# Paired edits to a nanobody against a Pseudomonas PtrA domain protein

The starting design is a 122-residue nanobody modelled on a largely helical, methionine-rich surface of a co-regulatory protein PtrA N-terminal domain-containing protein from an unclassified Pseudomonas. Nothing here has been made or assayed; all structures and binding effects are predictions.

Target sequence: MNHFKSVLLAGAMLLSSTVYAEGGGDRTFAHIEELMRMQQASAMMLTDIEKMPKKDQAPMVGEHMKMLGDVMDQLSKATPDTAMSDKDKMVWMQKHQAIVADVLSQMRREHAMMFSLSHNLN

Starting nanobody: QVQLVESGGGSVQPGESLRLSCQASGRALSDFSMAWYRQAPGKQRELVARITRDGSTVYGDSAWGRFTISRDNTRNTVYLQMTSLNVEDTAVYYCNGIGRDSETGRLLGAYWGRGTQVTVSS

The predicted pose of the binder on its target:
């Protein structure tokens, strides 16, 4: 219960459409922050799907699974720039870990929804 | 450089209709799962309707039976036809797009328009 509320609070920041600062060509976190934006958008979409009647969930969850699969693929290949300071690498790793944790949570939620849809459980 | 621009908002009386438009630029709309969200003063942003890349549609509770989402890929535009409007429909309506390249699976990003005001008052 509390994990879902925490995820929803984090998702609220997504709606600000924040423009990331590029400190005179500083792209240190650009790729990981793009993945974070996609992860946050997918989390919001999944929350919306979960609120729908089951008949409406089926066409939406398939789309979500494809999108999340692409996020997972890019996340698994992401590495910090070798030129980063140790401090910046630590920040990068914290961002990466946060995204991984949320993606795993979304995968569990997808699986639960797909199981329910397949078995039509009451 | 994907941009989403909403239009068609305005002031109407209860029972009237409006059609909102969201024009995308910078990328073909066919690569996007598109949605309308709304945010009333003091409330959290909520899903109104979503249309997937393959044309499947789902609706939030607020839209039930009154609103229709559609897309015209030749005009690169998504529409929200709203009928039987009431005071509770007063909000800023936002267009949202979540994109991936259909040929490569590459994430194109998540984008928001700036919103269009809909006001329903007697």
């Amino acid at each position: 219960m509390n994990h879902f509320k925490s995820v929803l609070l984090a998702g609220a920041m997504l709606l600000s459409s924040t423009v990331y600062a590029e400190g005179g060509g500083d792209r240190t976190f650009a790729h990981i922050e793009e993945l974070m934006r996609m992860q946050q958008a997918s989390a919001m979409m999944l929350t919306d799907i979960e609120k729908m009647p089951k008949k409406d969930q089926a066409p939406m969850v398939g789309e979500h699974m494809k999108m999340l699969g692409d996020v997972m693929d890019q996340l698994s290949k992401a590495t910090p720039d070798t030129a980063m300071s140790d401090k910046d690498k630590m920040v990068w790793m914290q961002k990466h870990q946060a995204i991984v944790a949320d993606v795993l949570s979304q995968m569990r939620r997808e699986h639960a929804m797909m199981f329910s849809l397949s078995h039509n459980l009451n | 450089q994907v941009q989403l621009v909403e239009s068609g908002g305005g002031s109407v009386q209860p029972g009237e209709s409006l059609r909102l438009s969201c024009q995308a630029s910078g990328r073909a709309l066919s690569d996007f799962s598109m949605a309308w969200y709304r945010q009333a003063p003091g409330k959290q942003r909520e899903l109104v309707a979503r249309i997937t890349r393959d044309g499947s549609t789902v609706y939030g509770d607020s839209a039930w039976g009154r609103f229709t989402i559609s897309r015209d890929n030749t005009r690169n535009t998504v529409y929200l036809q709203m009928t039987s409007l009431n005071v509770e429909d007063t909000a800023v309506y936002y267009c949202n797009g979540i994109g991936r390249d259909s040929e490569t699976g590459r994430l194109l990003g998540a984008y928001w328009g700036r919103g269009t005001q809909v006001t329903v008052s007697s």

Numbering is sequential along each chain. In the nanobody's framework, Tyr37, Leu47 and Trp112 cover target Met44 and Asp48, while CDR2 lies across target Met60 and its neighbours. In CDR3, Ile98 and Leu107 meet the patch around target Met38, and Arg100 forms a salt bridge with target Asp70. Each variant is built from and compared with the incumbent, the best design so far.

1. Arg100 to Tyr with Arg106 to Gly is predicted to improve binding greatly. The pose shifts, and position 100 trades its salt bridge for packing against target Lys66. The nanobody's backbone gains hydrogen bonds to target Lys66 and Asp70, and Leu107 reaches target Met67. These gains may outweigh packing lost elsewhere. This variant becomes the incumbent.

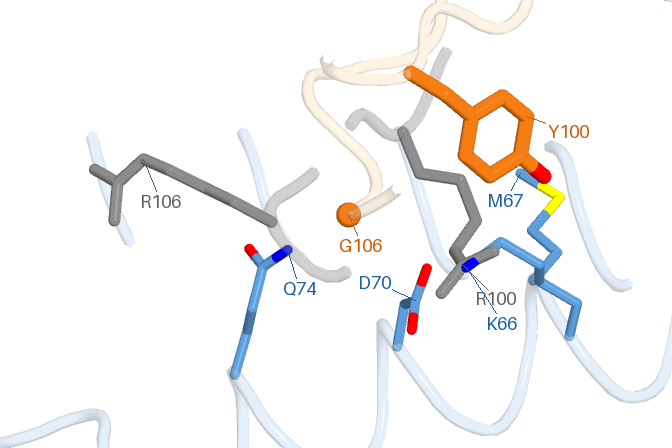
Arg100 to Tyr and Arg106 to Gly, with old side chains gray, new ones orange, and target Lys66, Met67, Asp70 and Gln74 blue. Dashes in these pictures mark polar contacts in a single prediction; the text goes by what most predictions agree on, which may be fewer bonds.

2. Gly105 to Asp with Gly106 to Lys is predicted to boost binding. In a shifted pose, position 105 keeps its backbone hydrogen bond to target Lys66 and adds a salt bridge to it. Position 106, previously marginal, pairs with target Asp73. Complementary charges plausibly explain the gain, and both edits carry forward.

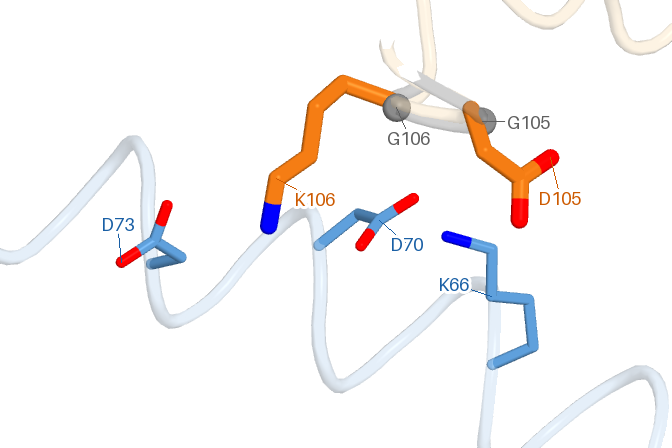
Gly105 to Asp and Gly106 to Lys beside target Lys66, Asp70 and Asp73.

3. The variant with Ile98 to Trp and Lys106 to Tyr is expected to be a weaker binder. Trp98 reaches beyond target Met67 to Met38, Ala41 and Ser42, and Tyr106 hydrogen-bonds to target Asp73. However, the pose moves and the salt bridges from positions 105 and 106 disappear, which the added packing apparently cannot offset.

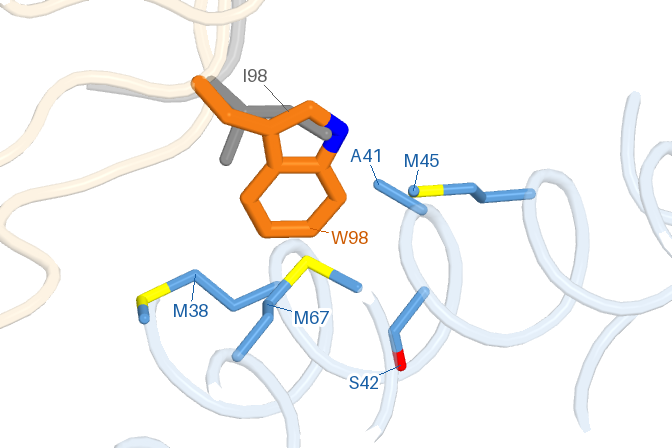
Ile98 to Trp among target Met38, Ala41, Ser42, Met45 and Met67.

4. Together, Tyr100 to Leu and Leu107 to Phe are predicted to impair binding severely. Both new side chains add hydrophobic contacts, but the nanobody shifts. Asp105 loses its backbone hydrogen bond to target Lys66, and Arg53, although now paired with target Glu63, approaches that like-charged lysine. The rearrangement may cost more than it gains.

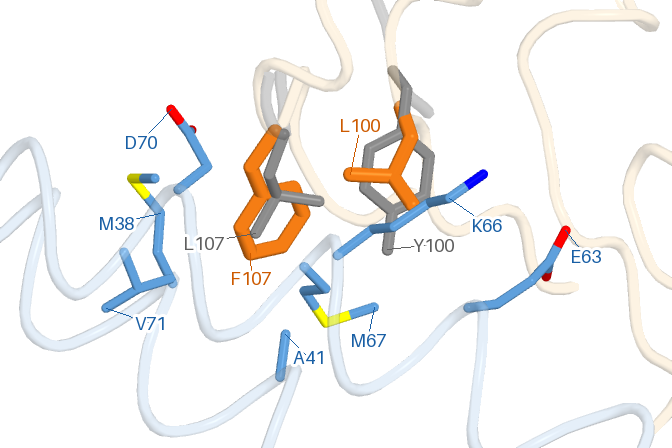
Tyr100 to Leu and Leu107 to Phe near target Met38, Lys66 and Met67, with the old binder overlaid on the new pose.

5. Ser56 to Leu with Gly99 to Leu is predicted to improve binding. Where serine has no stable contact, Leu56 rests against target Pro59 and Met60, a nonpolar surface suited to leucine. Position 99 has no lasting contact before or after, though it could contribute through loop shape. Both edits enter the incumbent, despite Asp54 now lying near like-charged target Glu63.

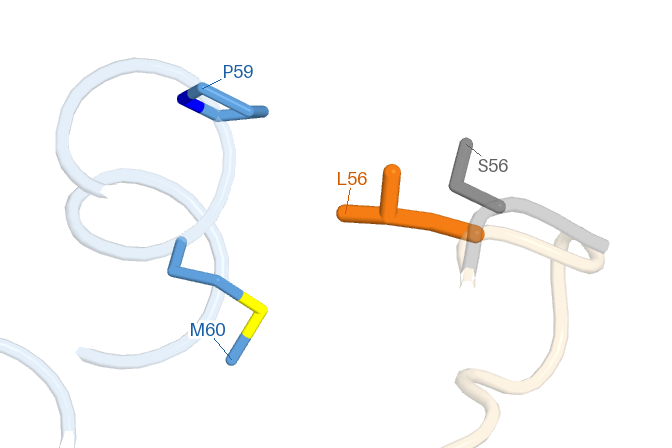
Ser56 to Leu beside target Pro59 and Met60.

6. Combining Val58 to Ala with Gly109 to Ile is predicted to diminish binding sharply. No reliable pose emerges, so explanations are tentative. Alanine may give up valine's packing against target Met52, Asp56 and Met60, while isoleucine may crowd the spot where glycine grazes target Met38.

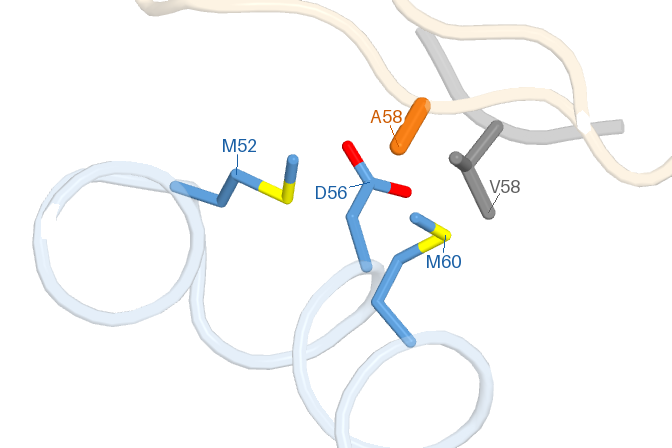
Val58 to Ala with target Met52, Asp56 and Met60.

7. A weaker binder is expected from Tyr100 to Arg with Leu108 to Ala. Arg100 regains the salt bridge to target Asp70 but places a positive charge beside target Lys66, where tyrosine packs without repulsion. That may explain the decline, although trimming position 108, which only brushes target Glu34 and Met38 in either form, could contribute.

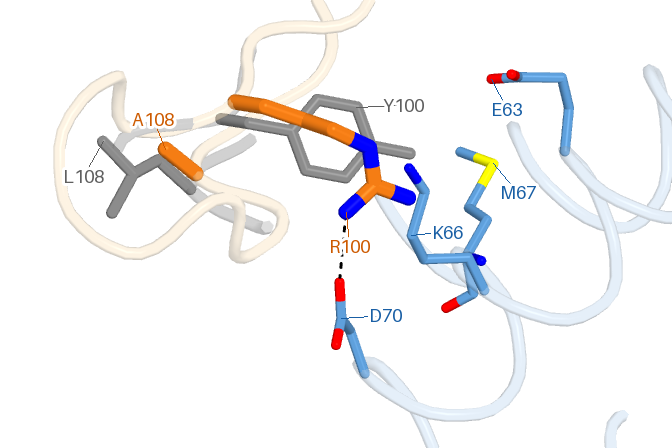
Tyr100 to Arg and Leu108 to Ala, with target Glu63, Lys66, Met67 and Asp70.

8. Tyr100 to Arg with Leu107 to Tyr is predicted to impair binding greatly. The nanobody cannot be placed with confidence. Since variant 7 shares Arg100 and suffers less, suspicion falls on Tyr107, whose larger, hydroxyl-bearing ring may fit poorly where leucine meets target Met38 and Met67.

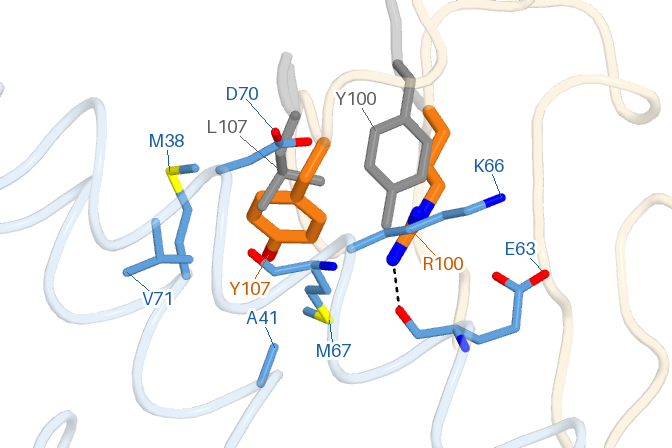
Tyr100 to Arg and Leu107 to Tyr near target Met38, Lys66, Met67 and Asp70.

9. Val58 to Phe and Ile98 to Asn are together predicted to diminish binding. Phe58 adds contact with target Pro59, but Leu56 loses it and Thr52 leaves target Glu63, suggesting that the ring displaces its neighbours. Asn98 still meets target Met67, probably a poorer match for a polar amide.

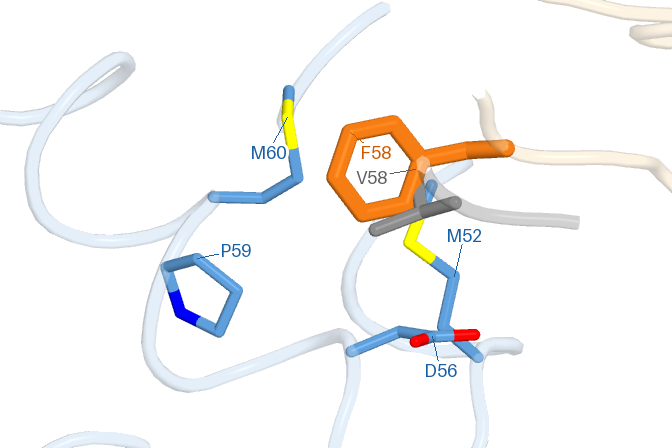
Val58 to Phe among target Met52, Asp56, Pro59 and Met60.

10. With Arg53 to His and Leu56 to Gln, the nanobody is expected to be a much weaker binder. Position 53 stays peripheral, while Gln56 only skims target Pro59 and no longer covers target Met60. Lost hydrophobic packing is a plausible cause, though the two edits cannot be separated.

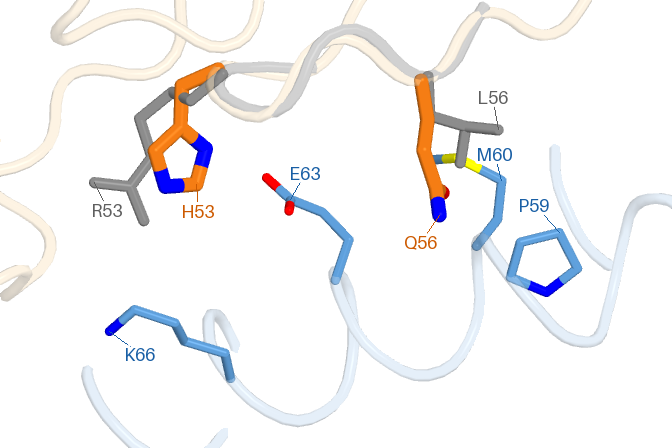
Arg53 to His and Leu56 to Gln beside target Pro59, Met60, Glu63 and Lys66.

11. Asp105 to Gly with Leu107 to Val is predicted to impair binding markedly. Val107 keeps leucine's partners, but the pose shifts, and target Lys66 loses its salt bridge and hydrogen bond with position 105 as well as its packing with Tyr100. Releasing this lysine probably matters, whichever edit drives the movement.

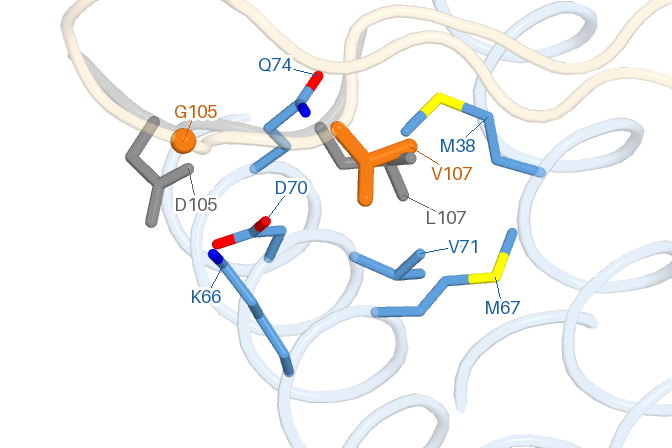
Asp105 to Gly and Leu107 to Val near target Met38, Lys66, Met67 and Asp70.

12. A far weaker binder is expected from Leu107 to Tyr with Ala110 to Leu. There is no dependable pose to interpret. Tyrosine may again disrupt the packing at position 107, and Leu110 adds bulk where alanine lightly touches target Arg37, Met38 and Ala41.

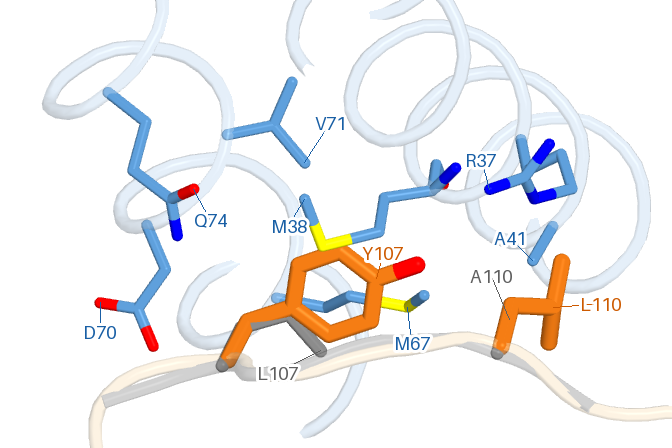
Leu107 to Tyr and Ala110 to Leu, overlaid on the incumbent's pose near target Arg37, Met38, Ala41 and Met67.

13. Leu56 to Ile with Asp105 to Ser is predicted to diminish binding. Ile56 retains target Pro59 but loses target Met60. Ser105 keeps the backbone hydrogen bond to target Lys66 but, being neutral, cannot form the salt bridge. Either loss could outweigh a new pairing between Lys106 and target Asp70.

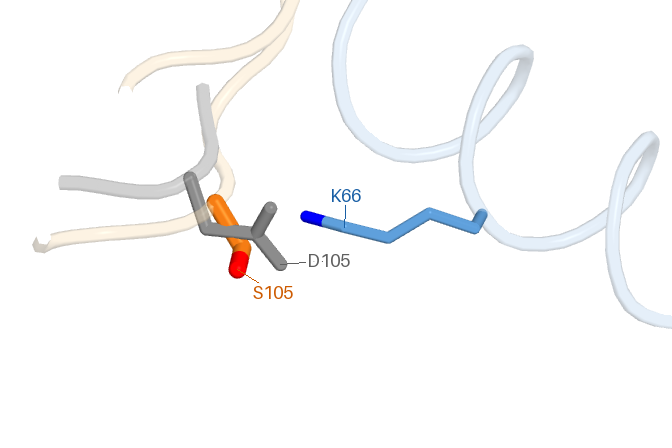
Asp105 to Ser beside target Lys66.

14. The pair Leu108 to His and Gly109 to Tyr is predicted to impair binding severely. The pose becomes uncertain. Both original residues make only glancing contact around target Met38, so lost contacts explain little; crowding or an altered loop shape is possible.

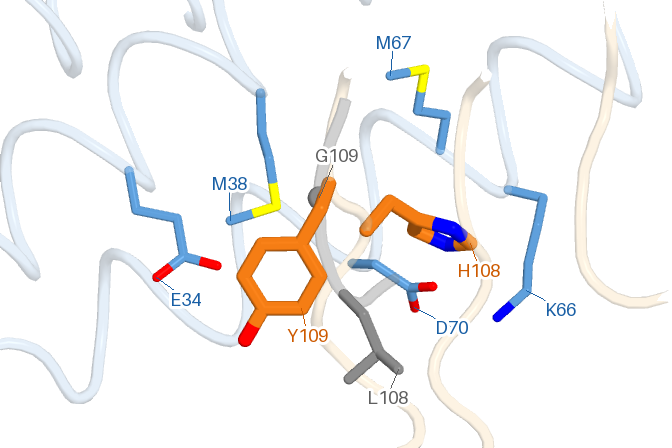
Leu108 to His and Gly109 to Tyr, superimposed on the incumbent's pose with target Glu34, Met38 and Met67.

15. Ile98 to Leu with Gly109 to Val is expected to give a much weaker binder. Leu98 preserves contact with target Met67, and Val109 gains packing against target Glu34. Meanwhile, Thr52 leaves target Glu63 and Arg53 nears like-charged target Lys66. These modest changes do not readily explain so large a decline.

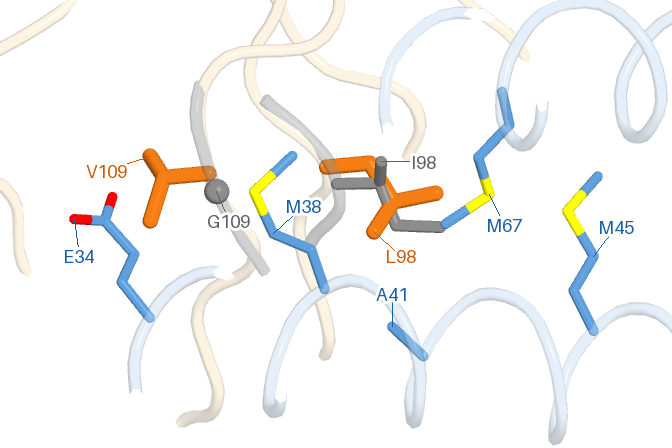
Ile98 to Leu and Gly109 to Val among target Glu34, Met38, Ala41, Met45 and Met67.

16. Leu108 to Tyr with Gly109 to Glu is predicted to diminish binding greatly. No trustworthy pose results. Glutamate could be repelled by target Glu34, but uncharged replacements at position 109 also accompany large declines, so limited room or a need for glycine's flexibility is the more consistent inference.

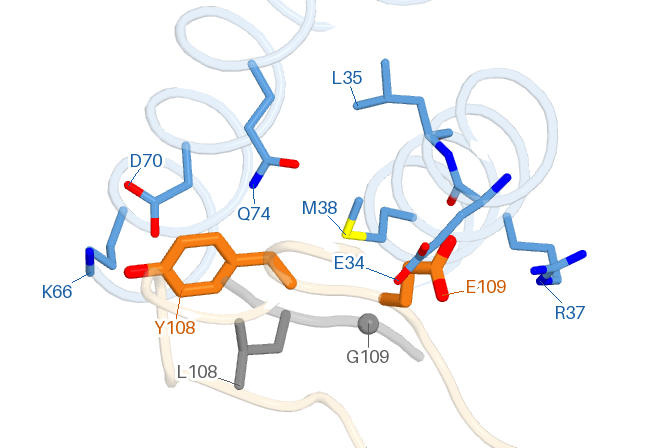
Leu108 to Tyr and Gly109 to Glu, overlaid on the incumbent's pose near target Glu34, Leu35, Arg37 and Met38.

Variant 5 is the best design overall and is predicted to bind far better than the start. It differs from the start by Leu56, Leu99, Tyr100, Asp105 and Lys106.

Final nanobody: QVQLVESGGGSVQPGESLRLSCQASGRALSDFSMAWYRQAPGKQRELVARITRDGLTVYGDSAWGRFTISRDNTRNTVYLQMTSLNVEDTAVYYCNGILYDSETDKLLGAYWGRGTQVTVSS

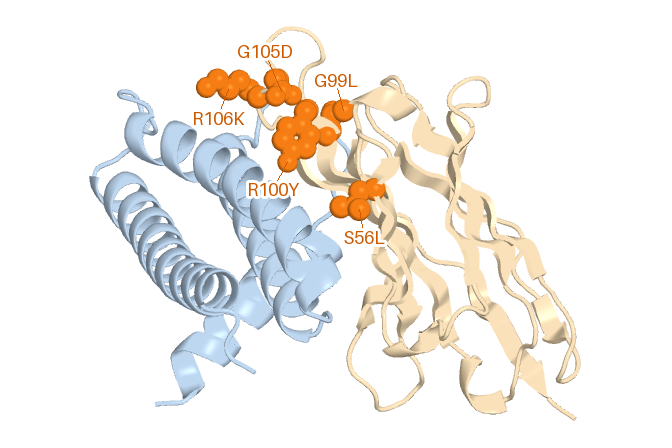
The final complex, with the target pale blue, the nanobody pale orange, and side chains that differ from the start as orange spheres.

The predictions favor a binder that covers this target's methionines with medium-sized aliphatic side chains and complements its Lys66. In CDR2, that means Leu56 against target Pro59 and Met60, and Val58 against target Met52, Asp56 and Met60. In CDR3, it means Ile98 on target Met67, and Leu107 on target Met38 and Met67 with backbone hydrogen bonds to target Asp70 and Gln74. Target Lys66 is best served by a neutral aromatic at position 100 and an acidic residue at 105. Lys106 lies near acidic target residues, but its salt bridges vary between models. The unedited framework residues Tyr37, Leu47 and Trp112 continue to cover target Met44 and Asp48.

The predictions disfavor variants with bulky rings at nanobody positions 58, 98 or 107, polar residues at 56 or 98, arginine at 100, a neutral residue at 105, or any tried replacement for Gly109. Because every edit comes with a partner, these preferences are inferred from paired changes. Added packing appears to be a poor trade when it displaces existing salt bridges and backbone hydrogen bonds.